Mutating an antibody Fv against an ArnR1-like winged helix-turn-helix protein

The target is an ArnR1-like winged helix-turn-helix domain-containing protein from Candidatus Lokiarchaeota archaeon Loki_b32.

Target sequence, possibly a single domain: MDLERLQESVERIKGIIKYICSHLRFSASEIEDNCKIARTTVNRYLKIWCNEKYIIWRKNRDSRNNSAYKEYEVTEKGLVIFSNFLSAVISI

Starting heavy chain (HC) and light chain (LC), each numbered sequentially: VH: QVQLVQSGAEVKKPGASVKVSCKASGYGLVIGYMNWVRQAPGQGLEWMGLIDTENGETNYAQKLQGRVTMTTDTSTSTAYMELRSLRSDDTAVYYCAREFPGRGFIYWGQGTLVTVSS VL: DIQMTQSPSSLSASVGDRVTITCKASQNVGNLLGWYQQKPGKAPKRLIYSISSLASGVPSRFSGSGSGTEFTLTISNLQPEDFATYYCQQSYNGTLTFGQGTKLEIK

Computed backbone of the complex, before any changes:
């Protein structure tokens, strides 16, 4: 078991959770840019959290180029679960 | 189930201090803000200030600068508001309210009546 | 500080009515505008955040609208349990202010 790799994984998850709980609305690209995490990793977490109903999304459009993107929001269930996760990780 | 449970009512004399506690259960006080709001009898809501529960930074209403201190104890998931040099016009119900940015005050405590009288 | 002015200060209406409460900000507050309901002896309850987003468990007869400096709360099909005082609240730029409140009385 590689404890350094495990710690790095936990720190990435913590970073994403802090970011999305601190913003009303967010996109995958905003997480990638602000948390410095590869898009494929970001999309994997977002898919899991959508399935669990911790986050929801709606379709939006970038008015500059008319391209579609997903705009996410953390649910009240998600705020509870994510806050508890952060508390548990800090305690350990 | 998320709850904010505040300490009991207090009766104080002018010049004294009061410290109201607000214990969170059902989630941790690691992210977001804890706000304090008071309401004098028959009056509207007055924002007193907030504390960032992650880093301890505070922002107080200008009217209360120098008289109020807000703190948290993350090990007990409890926020505190202390108001010093009490005056009769500080008589109010004091609420804690949990804020996540952009979502307003999602959870409120039940309120703590503080009566300041001679 | 940003001043929030509600109108009317009070109003009286019948069950089934549609009522509108207006909130005017002294400067642009973006979309950081919420509405709260308070019944006598109780803590306030969040109704609406971000101008028009309905809080969990709030009936769909409540709605919010507006932009910039003018905002409205609309209650359609007024019910007896809607008797309360309503507050708008802005959270722009790290300072928070409430409107002075609107007392809704049910005939």
């Amino acid at each position: 078991m590689d404890l350094e790799r495990l710690q790095e994984s936990v720190e990435r998850i913590k970073g994403i959770i802090k970011y999305i709980c601190s913003h009303l609305r967010f996109s995958a690209s905003e997480i990638e840019d602000n948390c410095k995490i590869a898009r494929t990793t970001v999309n994997r977490y977002l898919k899991i959290w959508c399935n669990e109903k911790y986050i929801i999304w709606r379709k939006n459009r970038d008015s500059r180029n008319n391209s579609a993107y997903k705009e996410y929001e953390v649910t009240e269930k998600g705020l509870v679960i994510f806050s508890n996760f952060l508390s548990a990780v800090i305690s350990i | 189930q998320v709850q904010l449970v505040q300490s009991g009512a207090e009766v104080k004399k002018p010049g004294a201090s009061v410290k109201v506690s607000c214990k969170a259960s059902g989630y941790g006080l690691v992210i977001g803000y804890m706000n304090w709001v008071r309401q004098a009898p028959g009056q509207g809501l007055e924002w007193m200030g907030l504390i960032d529960t992650e880093n301890g930074e505070t922002n107080y209403a200008q009217k209360l600068q120098g008289r109020v201190t807000m703190t948290t104890d993350t090990s007990t998931s409890t926020a505190y508001m202390e108001l010093r040099s009490l005056r009769s016009d500080d008589t109010a119900v004091y609420y804690c309210a949990r804020e996540f940015p952009g979502r307003g005050f999602i959870y409120w405590g039940q309120g703590t009546l503080v009566t300041v009288s001679s | 500080d940003i001043q929030m002015t509600q109108s009317p200060s009070s109003l009286s209406a019948s069950v089934g009515d549609r009522v509108t409460i207006t909130c005017k900000a002294s400067q642009n507050v973006g979309n950081l505008l919420g509405w709260y309901q308070q019944k006598p002896g109780k803590a306030p309850k969040r109704l609406i955040y971000s101008i028009s987003s309905l809080a969990s468990g709030v009936p769909s007869r409540f709605s919010g609208s507006g932009s910039g400096t003018e905002f409205t709360l609309t209650i359609s099909n007024l019910q007896p349990e809607d008797f309360a005082t309503y507050y708008c609240q802005q959270s722009y730029n790290g300072t928070l202010t409430f409107g002075q409140g609107t007392k809704l009385e049910i005939k």

All structures and changes in binding described here are computed, not measured.

The first step mutates HC Met34 to Ile, HC Phe105 to Arg, LC Asn31 to Thr and LC Leu32 to Gly, none of which starts in steady contact with the target. With these mutations, the predicted association deteriorates sharply, and the starting design remains the incumbent, the best so far. The variant cannot be placed confidently on the target. Residues outside the interface may support the binding loops, but no single mutation can be blamed.

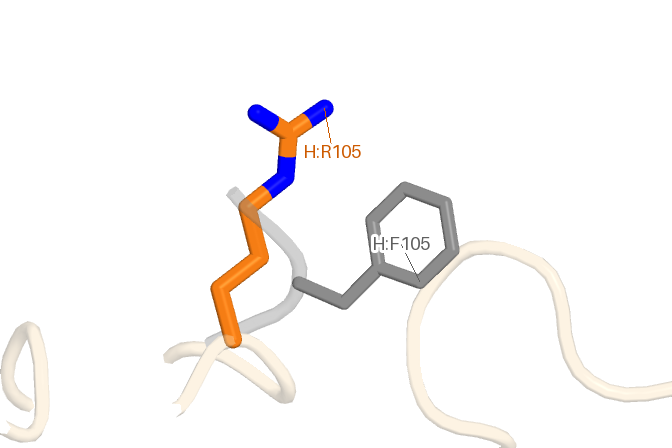
HC Phe105 to Arg, with no target residue near enough to draw; close-ups show old side chains in gray, new ones in orange and target residues in blue. The close-ups each come from a single predicted structure, whose polar contacts are dashed; only those that persist from model to model count as bonds in the text.

Next, HC Leu29, which has no steady contact, becomes Pro, and HC Phe100, which rests against target Leu79, becomes Leu. If both are engineered in, the target is expected to find the binder a much looser partner. No reliable pose emerges. Proline could distort CDR-H1, or the smaller leucine could cover Leu79 less well.

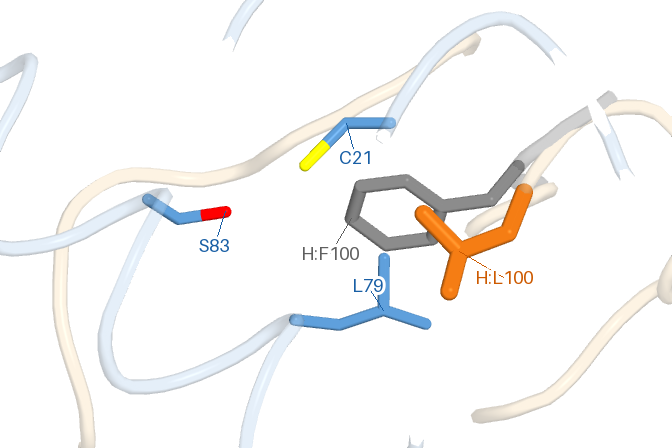
HC Phe100 to Leu, laid onto the incumbent's pose, with target Cys21, Leu79 and Ser83.

Step three pairs HC Gly26 to Glu with LC Tyr49 to Gly. The glycine's backbone hydrogen-bonds to target Asn84, while the tyrosine lies against target Leu24 and Glu73 and hydrogen-bonds to the latter. As for this pair, the binder ends up with far worse predicted binding and an uncertain position. Stripping away the tyrosine ring is a plausible cause, although the added glutamate may contribute.

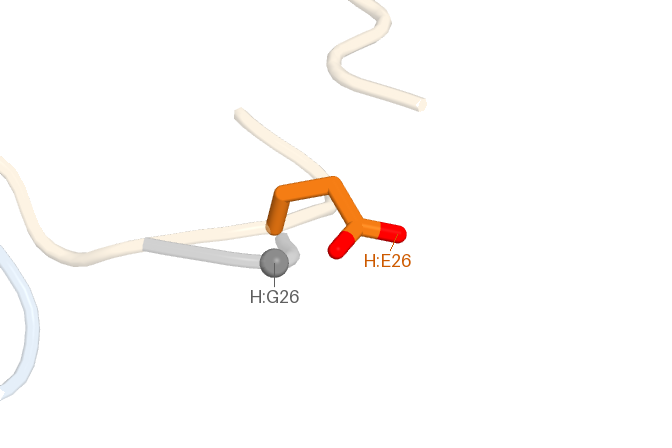
HC Gly26 to Glu, with no target residue in drawing range.

HC Gly28, whose backbone also hydrogen-bonds to target Asn84, now becomes Ser, and the noncontacting LC Leu32 becomes Gly. With these mutations, the modelled association seems to hold, and the incumbent stays. Ser28 keeps the backbone bond and adds a hydrogen bond to the backbone of target Ser83, while LC Gly32 remains out of contact. HC Val30 loses target Ile90, so gain and loss may cancel.

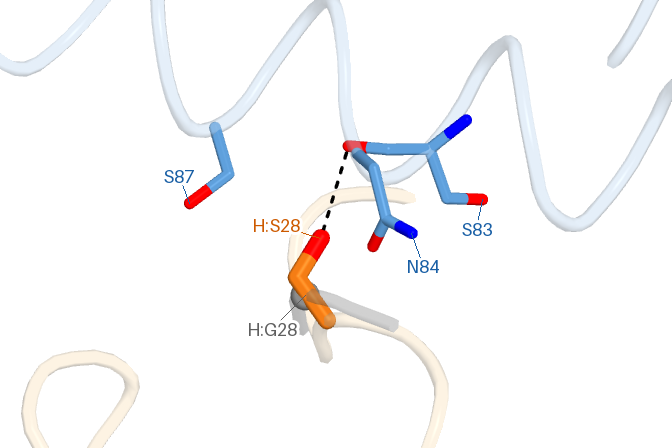
HC Gly28 to Ser, with target Ser83, Asn84 and Ser87.

The fifth step mutates HC Gly26, with its backbone bond to target Asn84, to Thr. If threonine is engineered in, the target should find an essentially unchanged partner, by prediction, so the glycine stays. Thr26 only grazes Asn84, HC Gly28 loses its bond to that residue, and HC Val2 leaves target Val80. The contacts do not explain why these losses cost so little.

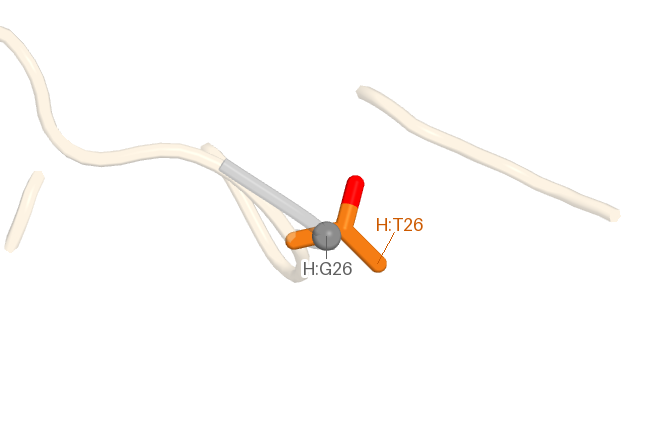
HC Gly26 to Thr, with no target residue close enough to show.

The same HC Gly26 is then mutated to Ser. As for serine, the binder is predicted to bind about as well as before, and the incumbent stands. The backbone bond to target Asn84 survives. Neither serine nor threonine finds a new partner, suggesting that this position tolerates a small side chain but has little use for one.

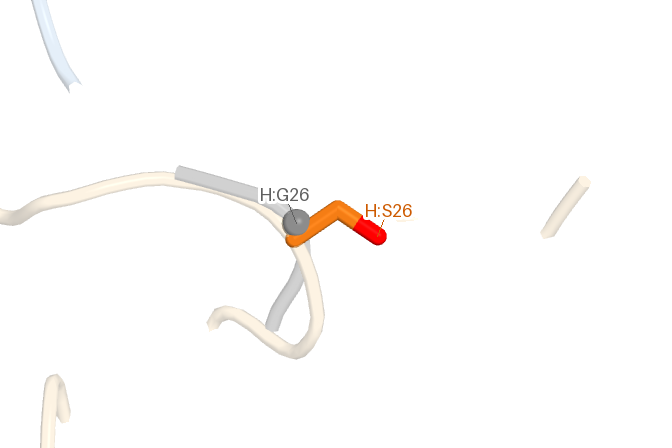
HC Gly26 to Ser, again without a target residue in range.

Step seven mutates LC Tyr49, the partner of target Leu24 and Glu73, to Trp, and LC Ser50, which just brushes target Leu24 and Arg25, to Thr. With both, the computed association deteriorates greatly, and no trustworthy pose is found. Tryptophan is aromatic but bulkier than tyrosine and lacks its hydroxyl, so it may fit poorly. The neighboring threonine could also be responsible.

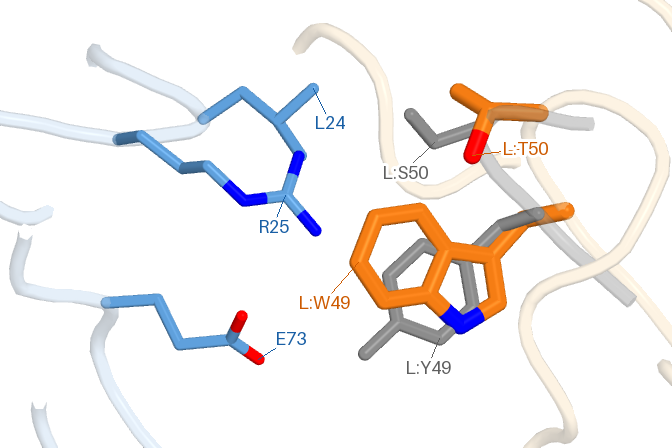
LC Tyr49 to Trp and LC Ser50 to Thr, with target Leu24, Arg25 and Glu73.

In CDR-H3, HC Arg103, which leans on target Leu24, becomes Tyr. If this ring is engineered in, the target is expected to find the binder a similar partner, and the incumbent is kept. Tyr103 packs against target Leu24, Glu73, Val74 and Leu79 and hydrogen-bonds to the backbones of Leu24 and Val74. LC Ser50 also gains a hydrogen bond to target Arg25. Richer contacts bring no clear benefit, perhaps because burying polar groups has its own cost.

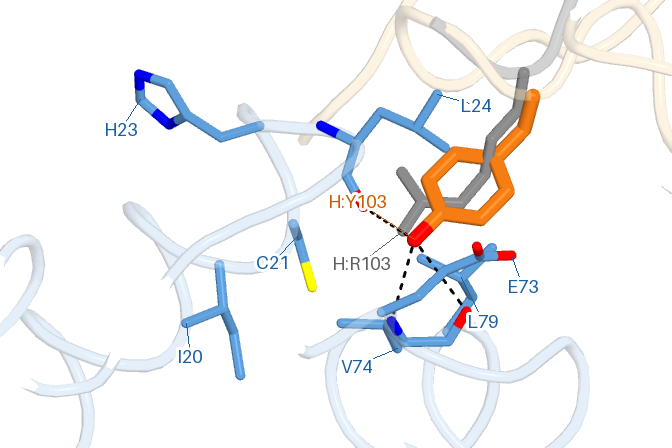
HC Arg103 to Tyr, with target residues including Leu24, Glu73, Val74 and Leu79.

Step nine mutates only LC Tyr49, the ring against target Leu24 and Glu73, to Asn. As for this mutation, the binder ends up binding worse in the prediction, with no dependable pose. Asparagine can form hydrogen bonds but probably lacks the reach and surface to replace tyrosine. This isolates position 49 as important and fits the earlier losses involving Gly and Trp.

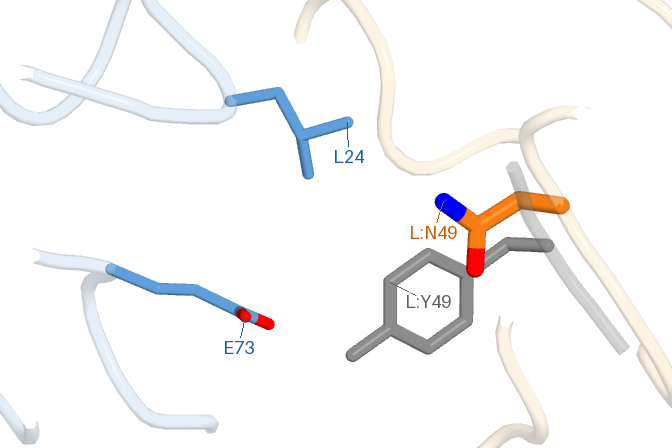
LC Tyr49 to Asn, with target Leu24 and Glu73.

HC Tyr27, which sits against target Ser83, is next mutated to Arg. With arginine here, the predicted association deteriorates, and the binder's placement becomes uncertain. The nearby helical face, including target Val80 and Ser83, is uncharged and may offer little to compensate a partly buried positive charge.

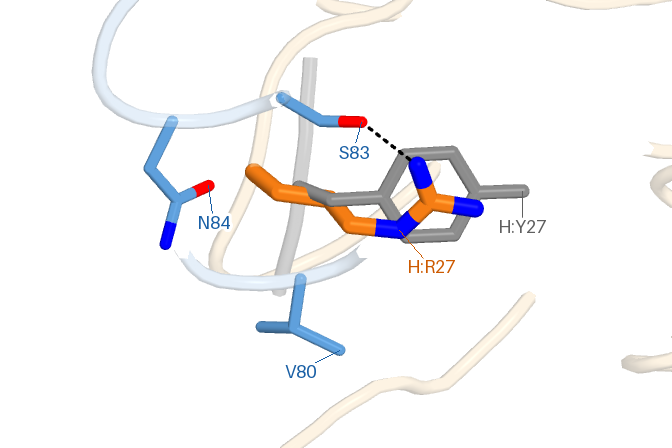
HC Tyr27 to Arg, with target Val80, Ser83 and Asn84.

Step eleven mutates HC Arg103, in contact with target Leu24, to His. If histidine is engineered in, the target is predicted to find the binder a tighter partner, and this variant becomes the incumbent. His103 nestles against target Leu24, Glu73 and Leu79. A compact, largely neutral ring may suit this partly hydrophobic site. Since tyrosine reached the same residues without a gain, size or fit probably matters beyond aromaticity.

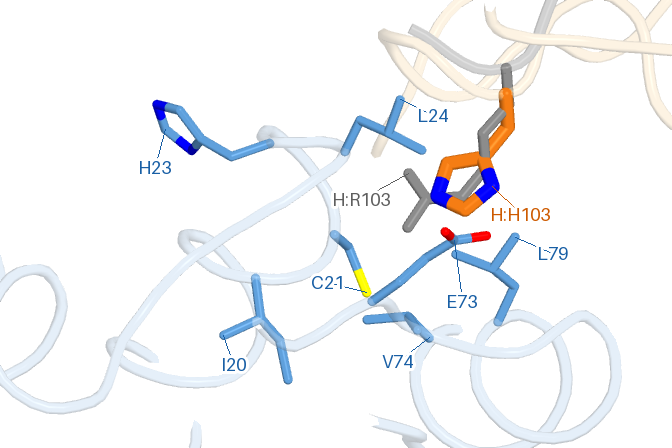
HC Arg103 to His, with target residues including Leu24, Glu73 and Leu79.

On this new background, LC Ser56, whose backbone hydrogen-bonds to target Glu76, becomes Gly. As for this swap, the binder ends up with about the same predicted binding, and the incumbent is unchanged. Glycine makes the same backbone bond, so the serine side chain appears dispensable.

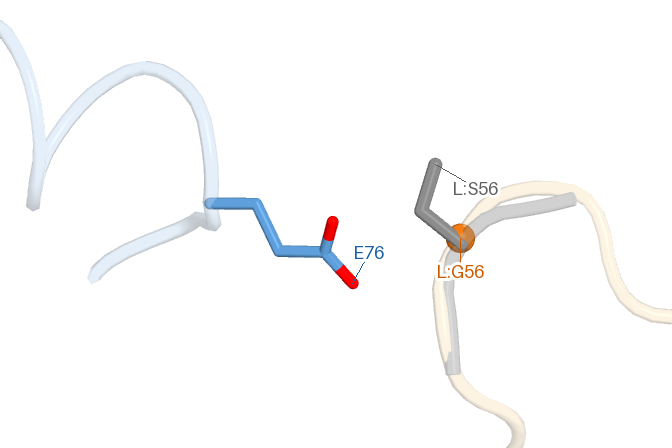
LC Ser56 to Gly, with target Glu76.

Step thirteen mutates HC Tyr27, now touching target Val80 and Ser83, to Leu, and the noncontacting HC Met34 to Ile. With this pair, the modelled association seems to improve, and both are carried forward. Leu27 keeps only Val80, and Ile34 stays out of contact. Leucine may suit the hydrophobic valine, consistent with arginine's poor showing, or isoleucine may steady the loop from within. The step cannot separate these possibilities.

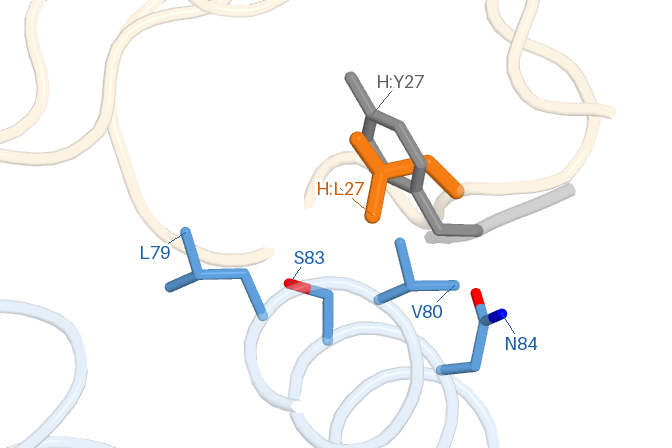
HC Tyr27 to Leu, with target Leu79, Val80, Ser83 and Asn84.

LC Ser56, which in this incumbent only skims target Glu76, is again mutated to Gly. If glycine is engineered in, the target is expected to find an unchanged partner, so the serine stays. Gly56 makes the backbone bond to Glu76, which apparently adds little.

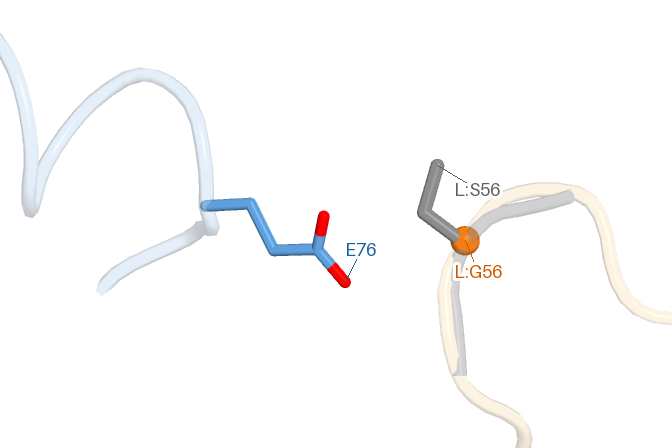
LC Ser56 to Gly in the updated incumbent, with target Glu76.

Step fifteen combines HC Gly28 to Ala, HC Pro101 to Arg, LC Asn31 to Thr and LC Ser56 to Gly. Gly28 bonds through its backbone to target Asn84, Pro101 rests on target Ser22, Asn31 has no steady contact, and Ser56 grazes target Glu76. As for this combination, the binder ends up with better predicted binding and becomes the incumbent.

Ala28 keeps the backbone bond, Arg101 merely brushes target Ser22 and Leu24, Thr31 stays clear, and Gly56 skims Glu76. HC Val30 loses target Ile90. These contacts do not explain the gain, and no mutation can claim it. Because the other mutations of the first step have now been tolerated in other combinations, HC Phe105 to Arg becomes the main suspect for that loss.

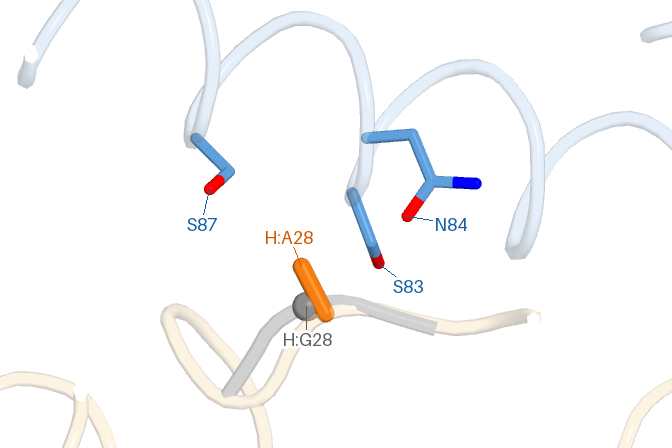
HC Gly28 to Ala, with target Ser83, Asn84 and Ser87.

Next, HC Glu54, which forms a salt bridge with target Lys18, becomes Trp, and HC Gly102, in faint contact with target Leu24, becomes Ile. With these mutations, the predicted association deteriorates steeply. Trp54 lies against target Lys18 and Ile90, and Ile102 against target Leu24, Arg25 and Glu73. HC His103 trades target Glu73 for a hydrogen bond to the Val74 backbone, HC Ile31 shifts from target Lys18 to Cys21, and HC Gly26 loses its bond to target Asn84. The added packing may fail to repay the lost salt bridge, or isoleucine may strain a loop that needs glycine.

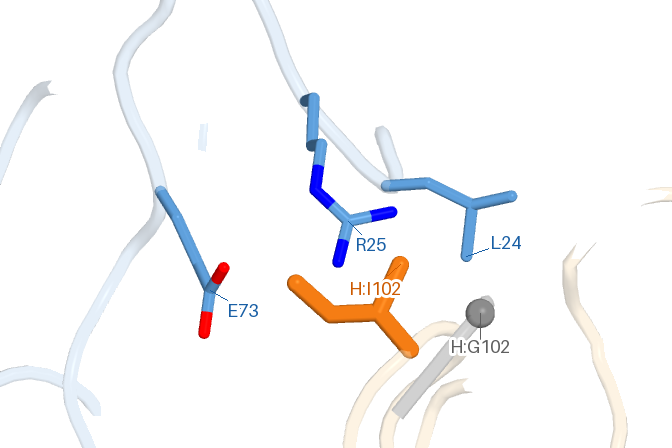
HC Gly102 to Ile, with target Leu24, Arg25 and Glu73.

Step seventeen mutates HC Ala28 to Thr, HC Phe100 to Tyr, HC Arg101 to Phe and LC Ser50 to Leu. On the target, the old residues respectively bond to Asn84 through the backbone, cover Leu79, brush Ser22 and Leu24, and hydrogen-bond to Arg25. If all are engineered in, the target is predicted to find a far looser partner. No convincing pose remains. Each mutation adds bulk or a ring, and Leu50 cannot make serine's side-chain hydrogen bond, but the cause is unresolved.

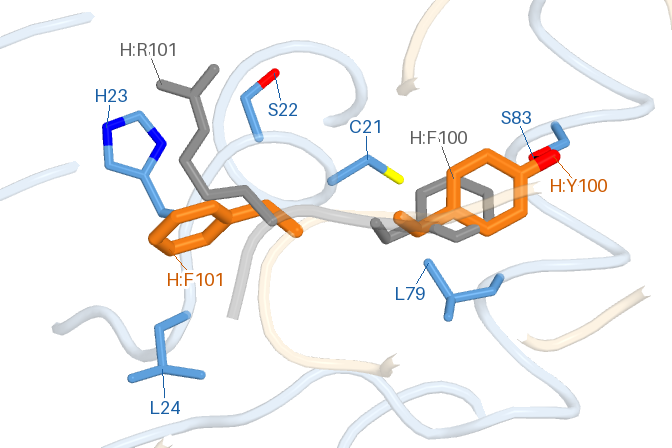
HC Arg101 to Phe and HC Phe100 to Tyr, with target residues including Ser22, Leu24 and Leu79.

HC His103, set against target Leu24, Glu73 and Leu79, is then reverted to Arg. As for the reversion, the binder ends up with worse predicted binding, so histidine stays. Arg103 touches Leu24 and Leu79 and hydrogen-bonds to the backbone of target His23, but loses Glu73. HC Leu27 gains target Ser83, and HC Ile31 again shifts from target Lys18 to Cys21. Histidine is thus preferred to arginine on two backgrounds, which supports the idea that a compact ring fits here.

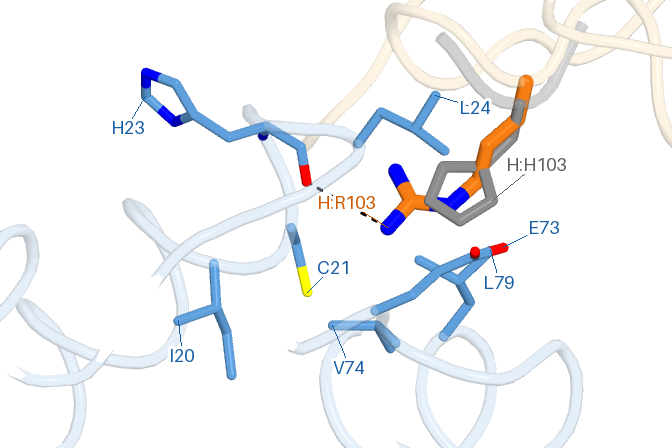
HC His103 to Arg, with target residues including His23, Leu24, Glu73 and Leu79.

The best design is the incumbent from step fifteen, with a confidently modelled interface and far better predicted binding than the start. It carries HC Leu27, Ala28, Ile34, Arg101 and His103, and LC Thr31 and Gly56.

Its sequence is: VH: QVQLVQSGAEVKKPGASVKVSCKASGLALVIGYINWVRQAPGQGLEWMGLIDTENGETNYAQKLQGRVTMTTDTSTSTAYMELRSLRSDDTAVYYCAREFRGHGFIYWGQGTLVTVSS VL: DIQMTQSPSSLSASVGDRVTITCKASQNVGTLLGWYQQKPGKAPKRLIYSISSLAGGVPSRFSGSGSGTEFTLTISNLQPEDFATYYCQQSYNGTLTFGQGTKLEIK

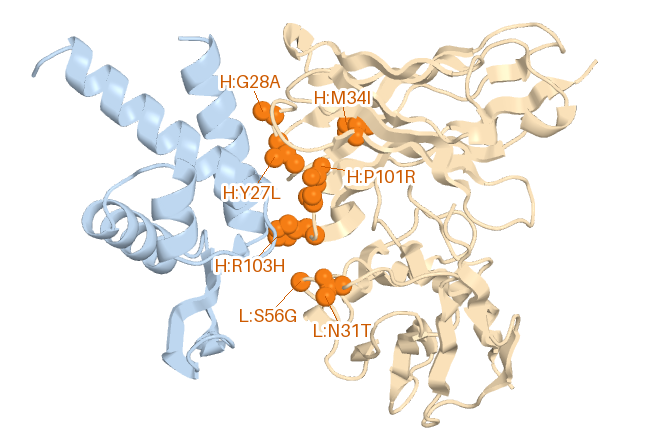
The whole final complex, with the target in pale blue, the binder in pale orange and the mutated side chains as orange spheres.

The predictions favor rings around target Leu24, Glu73 and Leu79. Histidine at HC 103 and tyrosine at LC 49 have the most direct support, with phenylalanine at HC 100 retained beside them. Along the target helix from Val80 to Ser87, they favor hydrophobic HC Leu27, Val30 and Ile31, with small residues at HC 26 and 28 whose backbones meet Asn84.

The favored design also pairs HC Glu54 with target Lys18, LC Arg46 and HC Ile106 with target Glu76, and LC Ser50 and Ser53 with target Arg25, although none of these was tested alone. The predictions argue against arginine at HC 27 or 103 and against replacing LC Tyr49. Less certainly, because the mutations came in groups, they discourage changing HC Phe100, Gly102 or Phe105, or trading the Glu54 salt bridge for bulk.